# Nanobody mutations at a helical site on an ArsR-family regulator

An isoleucine, set among alanines and glycines on a helical surface with arginines nearby, marked this site on an ArsR-family DNA-binding transcriptional regulator from Sphingomonas guangdongensis. The binder was a 112-residue nanobody. Every structure and binding outcome below was computed, and none was measured.

Target sequence: MVKAAFLSLDRRPTCRYRGTMEVSRAARLFAALGQETRLAAVRALAAADADGLASGRLAALLKVPANTLSAHLGILVGAGLVSSERRGTSIVYRAVPDVRALVSEALFGE

Starting nanobody: EVQLVESGGGLVQAGGSLRLSCVASGITVSDEDMAWYRQPPGNERDWVATIFDDITTYADSVKGRFTVSRDNAKNTLYLQMNSLEPEDTATYYCWDLQNDIWGQGTLVTVSS

Residues were numbered sequentially along each chain, not by an antibody scheme. The starting nanobody surrounded that isoleucine, the target's Ile75, with CDR1 and CDR2 residues. In its framework, Tyr37 hydrogen-bonded to the target backbone at Asn67 and Ala71, Trp47 lay against Ser70, Ala71 and Gly74, and Asp60 formed a salt bridge with Arg86. Each step mutated the current lead, initially the starting design, and was compared with it. Mutated residues always belong to the nanobody, and the residues they touch belong to the target.

Step 1. I55M replaced a CDR2 isoleucine that rested against Arg28 and Gly78. The variant was predicted to bind more weakly and was dropped. Met55 touched the same residues, so the contacts did not explain the loss.

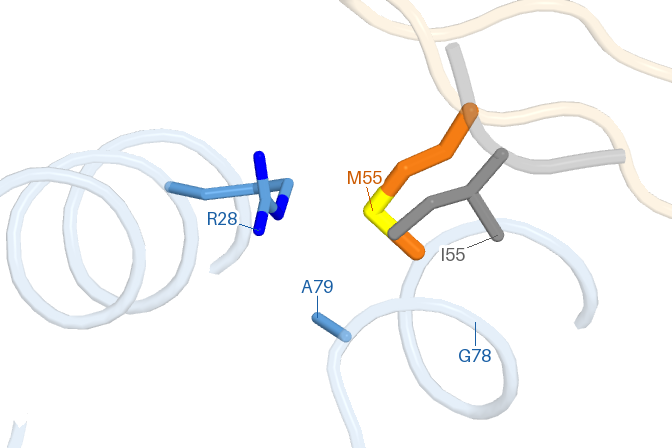
I55M near Arg28, Gly78 and Ala79, with the old side chain in gray, the new one in orange and target residues in blue. Dashes in these pictures mark polar contacts in a single prediction; the discussion ignores those that don't recur across predictions.

Step 2. F52L was combined with I55M in CDR2, where Phe52 had covered Arg28, Ala31, Ala32 and Ile75, and Ile55 had met Arg28 and Gly78. Weaker binding was predicted, and the pair was discarded. Leu52 reached only Ala31 and Ile75, Met55 lay on Gly78 and Ala79, and the nanobody's Asp53 lost its salt bridge to Arg28. Disengaging from that arginine may have been the cost, although leucine's own share was unclear.

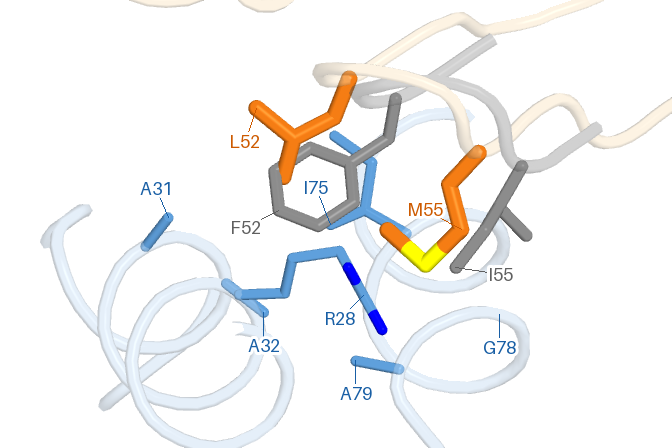
F52L and I55M with Arg28, Ala31, Ala32, Ile75, Gly78 and Ala79.

Step 3. T57V altered a CDR2 threonine that touched Gly74 and hydrogen-bonded to its backbone. This variant was predicted to bind more weakly than the current lead. Valine, similar in shape but without a hydroxyl, kept the packing and lost the hydrogen bond, which probably accounted for the difference.

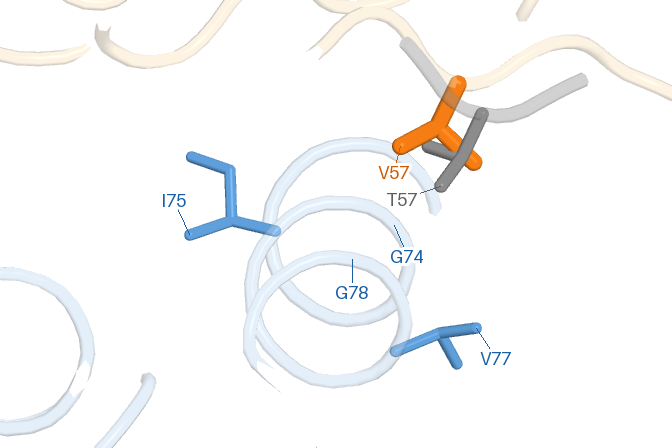
T57V beside Gly74, Ile75, Val77 and Gly78.

Step 4. D53S removed the CDR2 carboxylate that paired with Arg28. Predicted binding weakened, and the aspartate stayed. Ser53 still touched the arginine, but a neutral side chain could not form a salt bridge, suggesting that the charge mattered.

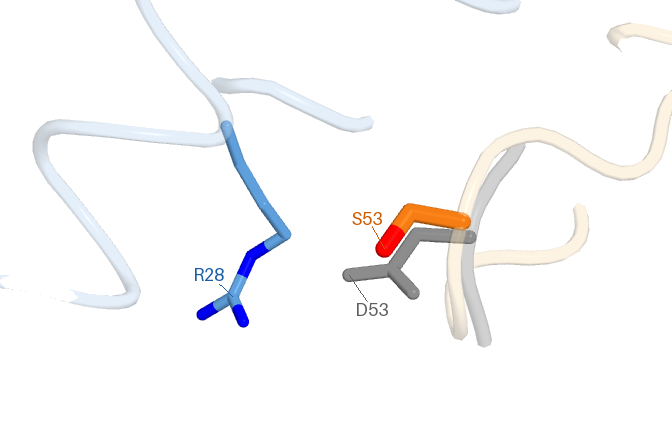
D53S next to Arg28.

Step 5. F52I replaced the ring that spanned Arg28, Ala31, Ala32 and Ile75. The variant was predicted to bind far more weakly and was rejected. It could not be placed reliably on the target, so no contacts could be read. Isoleucine, shorter and branched near the backbone, may have fitted this patch poorly.

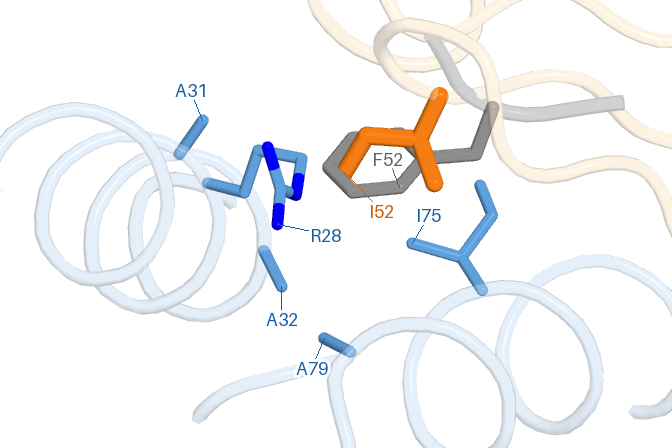
F52I with Arg28, Ala31, Ala32, Ile75 and Ala79.

Step 6. T50I and L97V changed a CDR2 threonine touching Ile75 and a CDR3 leucine touching Ala71. Much weaker binding was predicted, leaving the current lead in place. No dependable bound arrangement emerged. Crowding at position 50 or lost reach at position 97 could have been responsible, but the two were not separated.

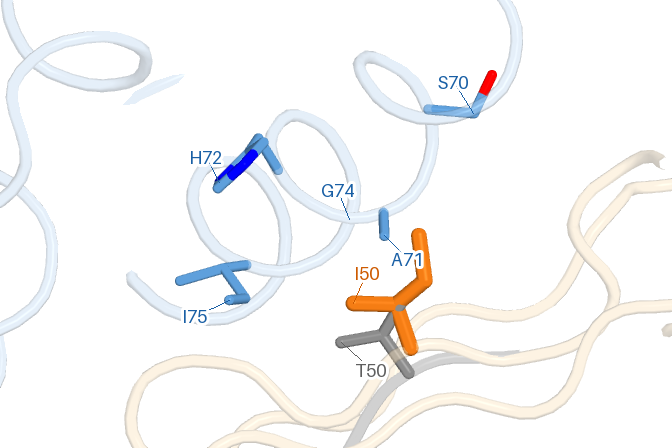
T50I, laid onto the earlier design's pose, with Ser70, Ala71, His72, Gly74 and Ile75.

Step 7. D33E lengthened a CDR1 residue that formed a salt bridge with Arg38 and touched Ile75. The variant was predicted to bind more tightly and became the current lead. Glu33 kept both interactions. Elsewhere in the nanobody, the Arg45 backbone gained a hydrogen bond to Asn67, and Asp53 packed against Arg28. The extra methylene may have let the charges pair while the binder settled more comfortably.

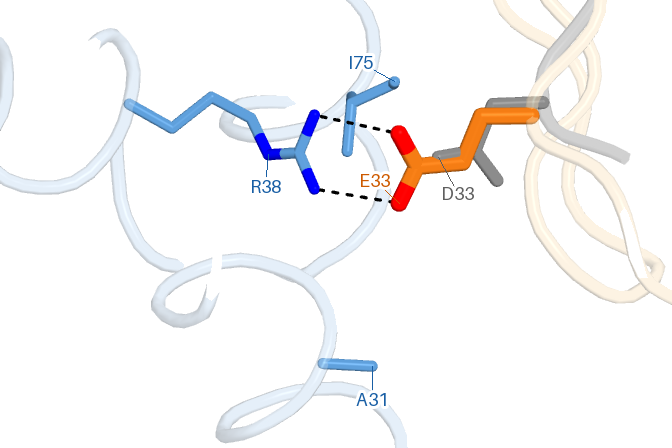
D33E with Ala31, Arg38 and Ile75.

Step 8. F52M and I55L replaced the phenylalanine on Arg28, Ala31, Ala32 and Ile75 and the isoleucine on Arg28 and Gly78. Tighter binding was predicted, and both were carried forward. Met52 kept the alanines and Ile75 but left Arg28, while Leu55 extended its reach to Ile75 and Ala79. The nanobody's Asp54 now formed a salt bridge with Arg28. The Arg45 hydrogen bond and Asp53 packing from step 7 disappeared, as did Glu33's contact with Ile75. The pair probably covered the nonpolar patch better, though neither mutation could be credited alone.

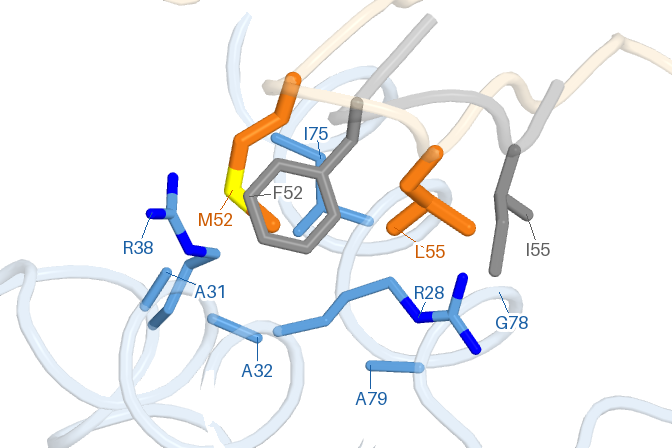
F52M and I55L with Arg28, Ala31, Ala32, Arg38, Ile75, Gly78 and Ala79.

Step 9. D53N and T57R changed an aspartate that by now only grazed Ala31 and a threonine that lay against Gly74. The pair was predicted to bind far more weakly and was dropped. Its position on the target was uncertain. Added positive charge near the target's arginines, or bulk against Gly74, may have interfered.

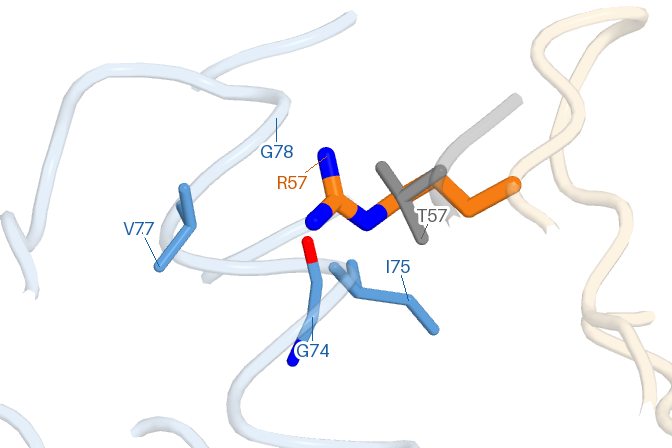
T57R beside Gly74, Ile75, Val77 and Gly78.

Step 10. W95Y exchanged the CDR3 tryptophan resting on Thr68 for a smaller aromatic residue. Predicted binding was essentially unchanged, and the current lead was kept. Tyr95 also rested on Thr68, although the nanobody's Leu55 lost touch with Ala79. Either ring apparently served here.

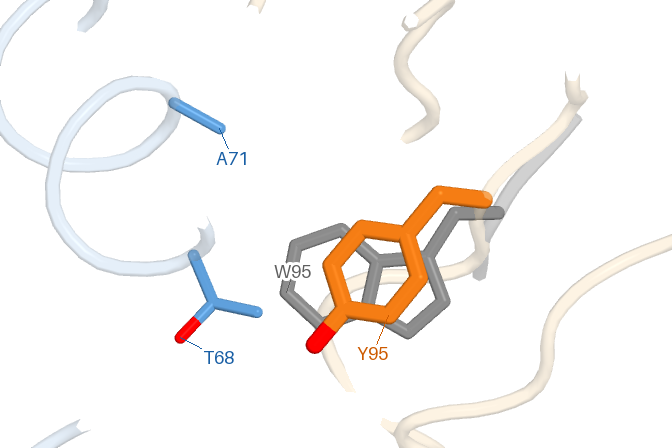
W95Y with Thr68 and Ala71.

Step 11. L97M replaced a CDR3 leucine that only brushed Ala71, His72 and Ile75. This variant was predicted to bind more tightly and became the current lead. Met97 packed against all of them, suggesting that its longer, flexible chain closed a gap.

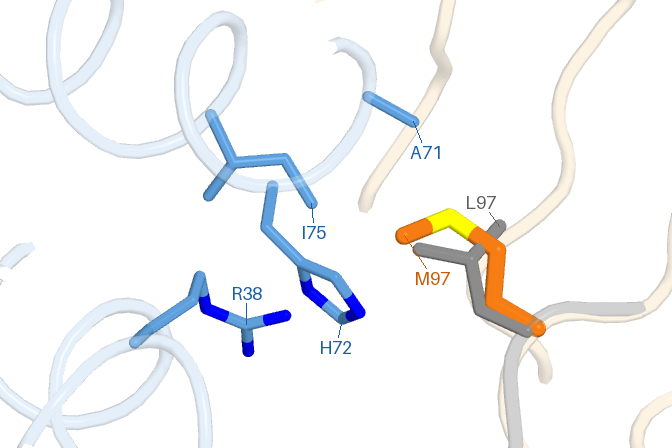
L97M with Arg38, Ala71, His72 and Ile75.

Step 12. T50G removed the side chain that touched Ile75. The prediction showed no clear change in binding, and threonine was retained. Gly50 made no lasting contact, so the threonine's packing seemed to contribute little.

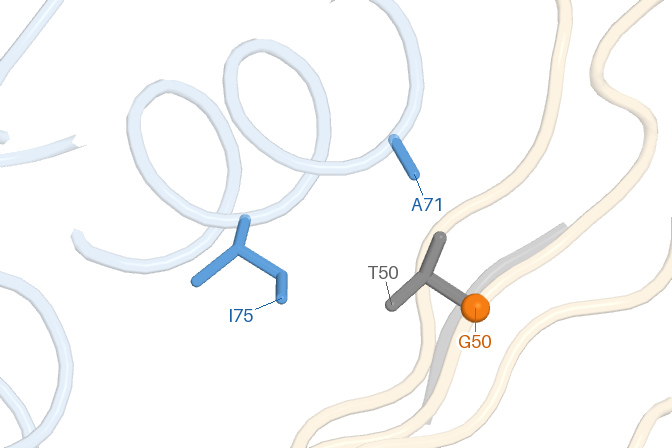
T50G near Ala71 and Ile75.

Step 13. M52D put an acid in place of the methionine covering Ala31, Ala32 and Ile75. The variant was predicted to bind far more weakly and was discarded. Asp52 scarcely reached Ile75, and the nanobody's Leu55 came away from Arg28, Ile75 and Ala79, although Glu33 regained Ile75. A short, charged side chain probably could neither cover this nonpolar patch nor support its neighbor.

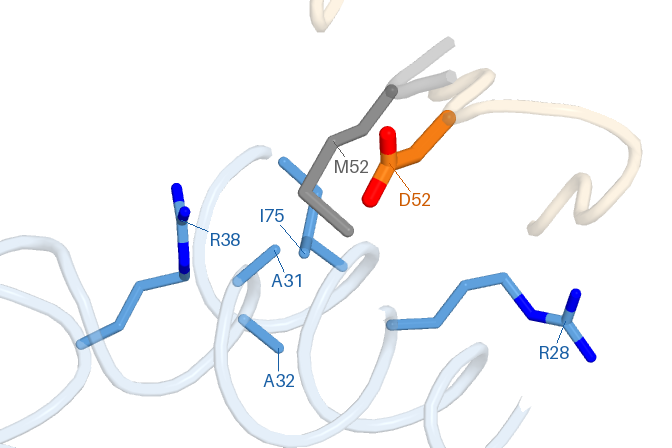
M52D with Arg28, Ala31, Ala32, Arg38 and Ile75.

Step 14. L55K replaced the leucine lying across Arg28, Ile75, Gly78 and Ala79. Predicted binding fell sharply, and leucine stayed. Lys55 made only a glancing contact with Gly78. The nanobody gained hydrogen bonds from Thr50 and Thr57 to the backbone of Ala71 and Gly74, respectively, and Glu33 touched Ile75. These apparently could not offset the lost packing and likely repulsion from Arg28.

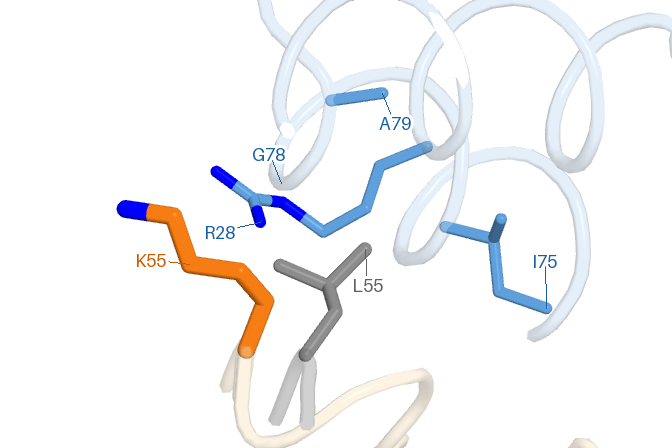
L55K with Arg28, Ile75, Gly78 and Ala79.

Step 15. T50Y and W95H changed the threonine on Ile75 and the tryptophan then touching Thr68 and Ala71. The pair was predicted to bind much more weakly and was rejected. No trustworthy complex was obtained. Tyrosine may have been too large for position 50, or histidine too small and polar for position 95.

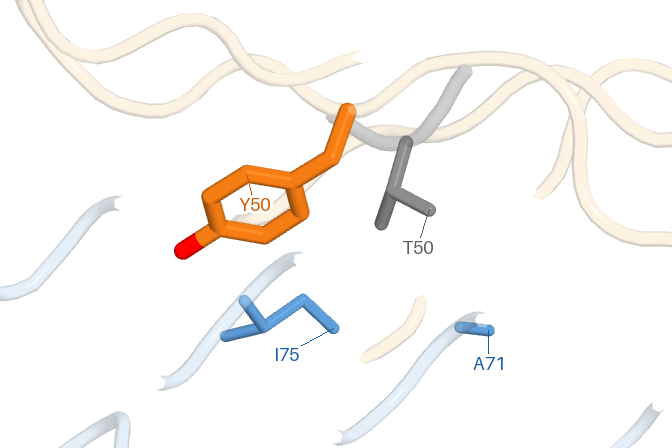
T50Y near Ala71 and Ile75.

Step 16. N99R altered a CDR3 asparagine with no persistent target contact. The variant was predicted to bind about as tightly as the current lead and was not adopted. Arg99 likewise stayed clear of the target, which probably explained the result, although the nanobody's Leu55 lost its Ala79 contact.

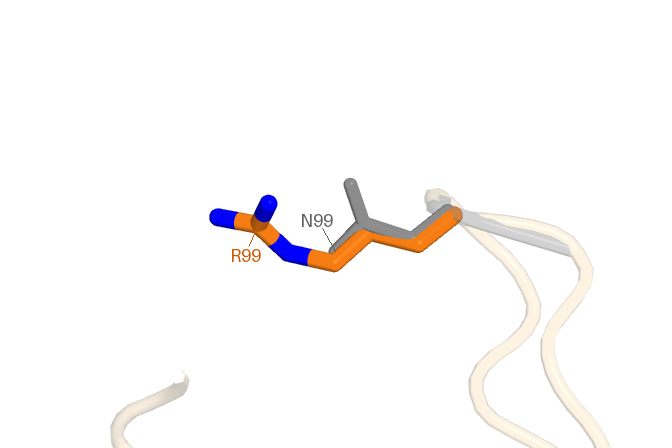
N99R, with no target residue close enough to be drawn.

The best design overall came from step 11 and carried D33E, F52M, I55L and L97M. It was predicted to bind far more tightly than the starting nanobody, with a confidently modelled interface.

Final nanobody: EVQLVESGGGLVQAGGSLRLSCVASGITVSDEEMAWYRQPPGNERDWVATIMDDLTTYADSVKGRFTVSRDNAKNTLYLQMNSLEPEDTATYYCWDMQNDIWGQGTLVTVSS

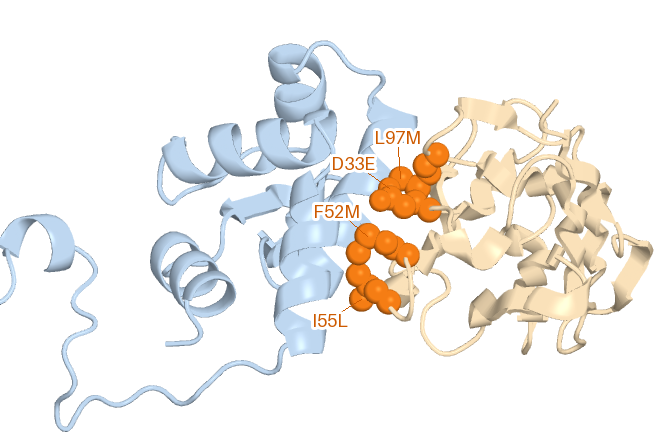
The final complex, with the target in pale blue, the binder in pale orange and side chains that differ from the start as orange spheres.

The predictions favored nonpolar coverage around the target's Ile75: Met52 over Ala31 and Ala32, Leu55 over Gly78 and Ala79, and Met97 against Ala71 and His72. They also favored acids facing the target's arginines, with Glu33 at Arg38 and Asp53 or Asp54 at Arg28. Position 95 accepted tryptophan or tyrosine, position 50 accepted threonine or glycine, and threonine was preferred to valine at 57. The framework contacts of Tyr37, Trp47 and Asp60 persisted but were never tested by mutation. The predictions argued against aspartate or isoleucine at 52 and lysine or methionine at 55. Less certainly, because these appeared only in paired mutations, they disfavored larger side chains at 50 and arginine at 57.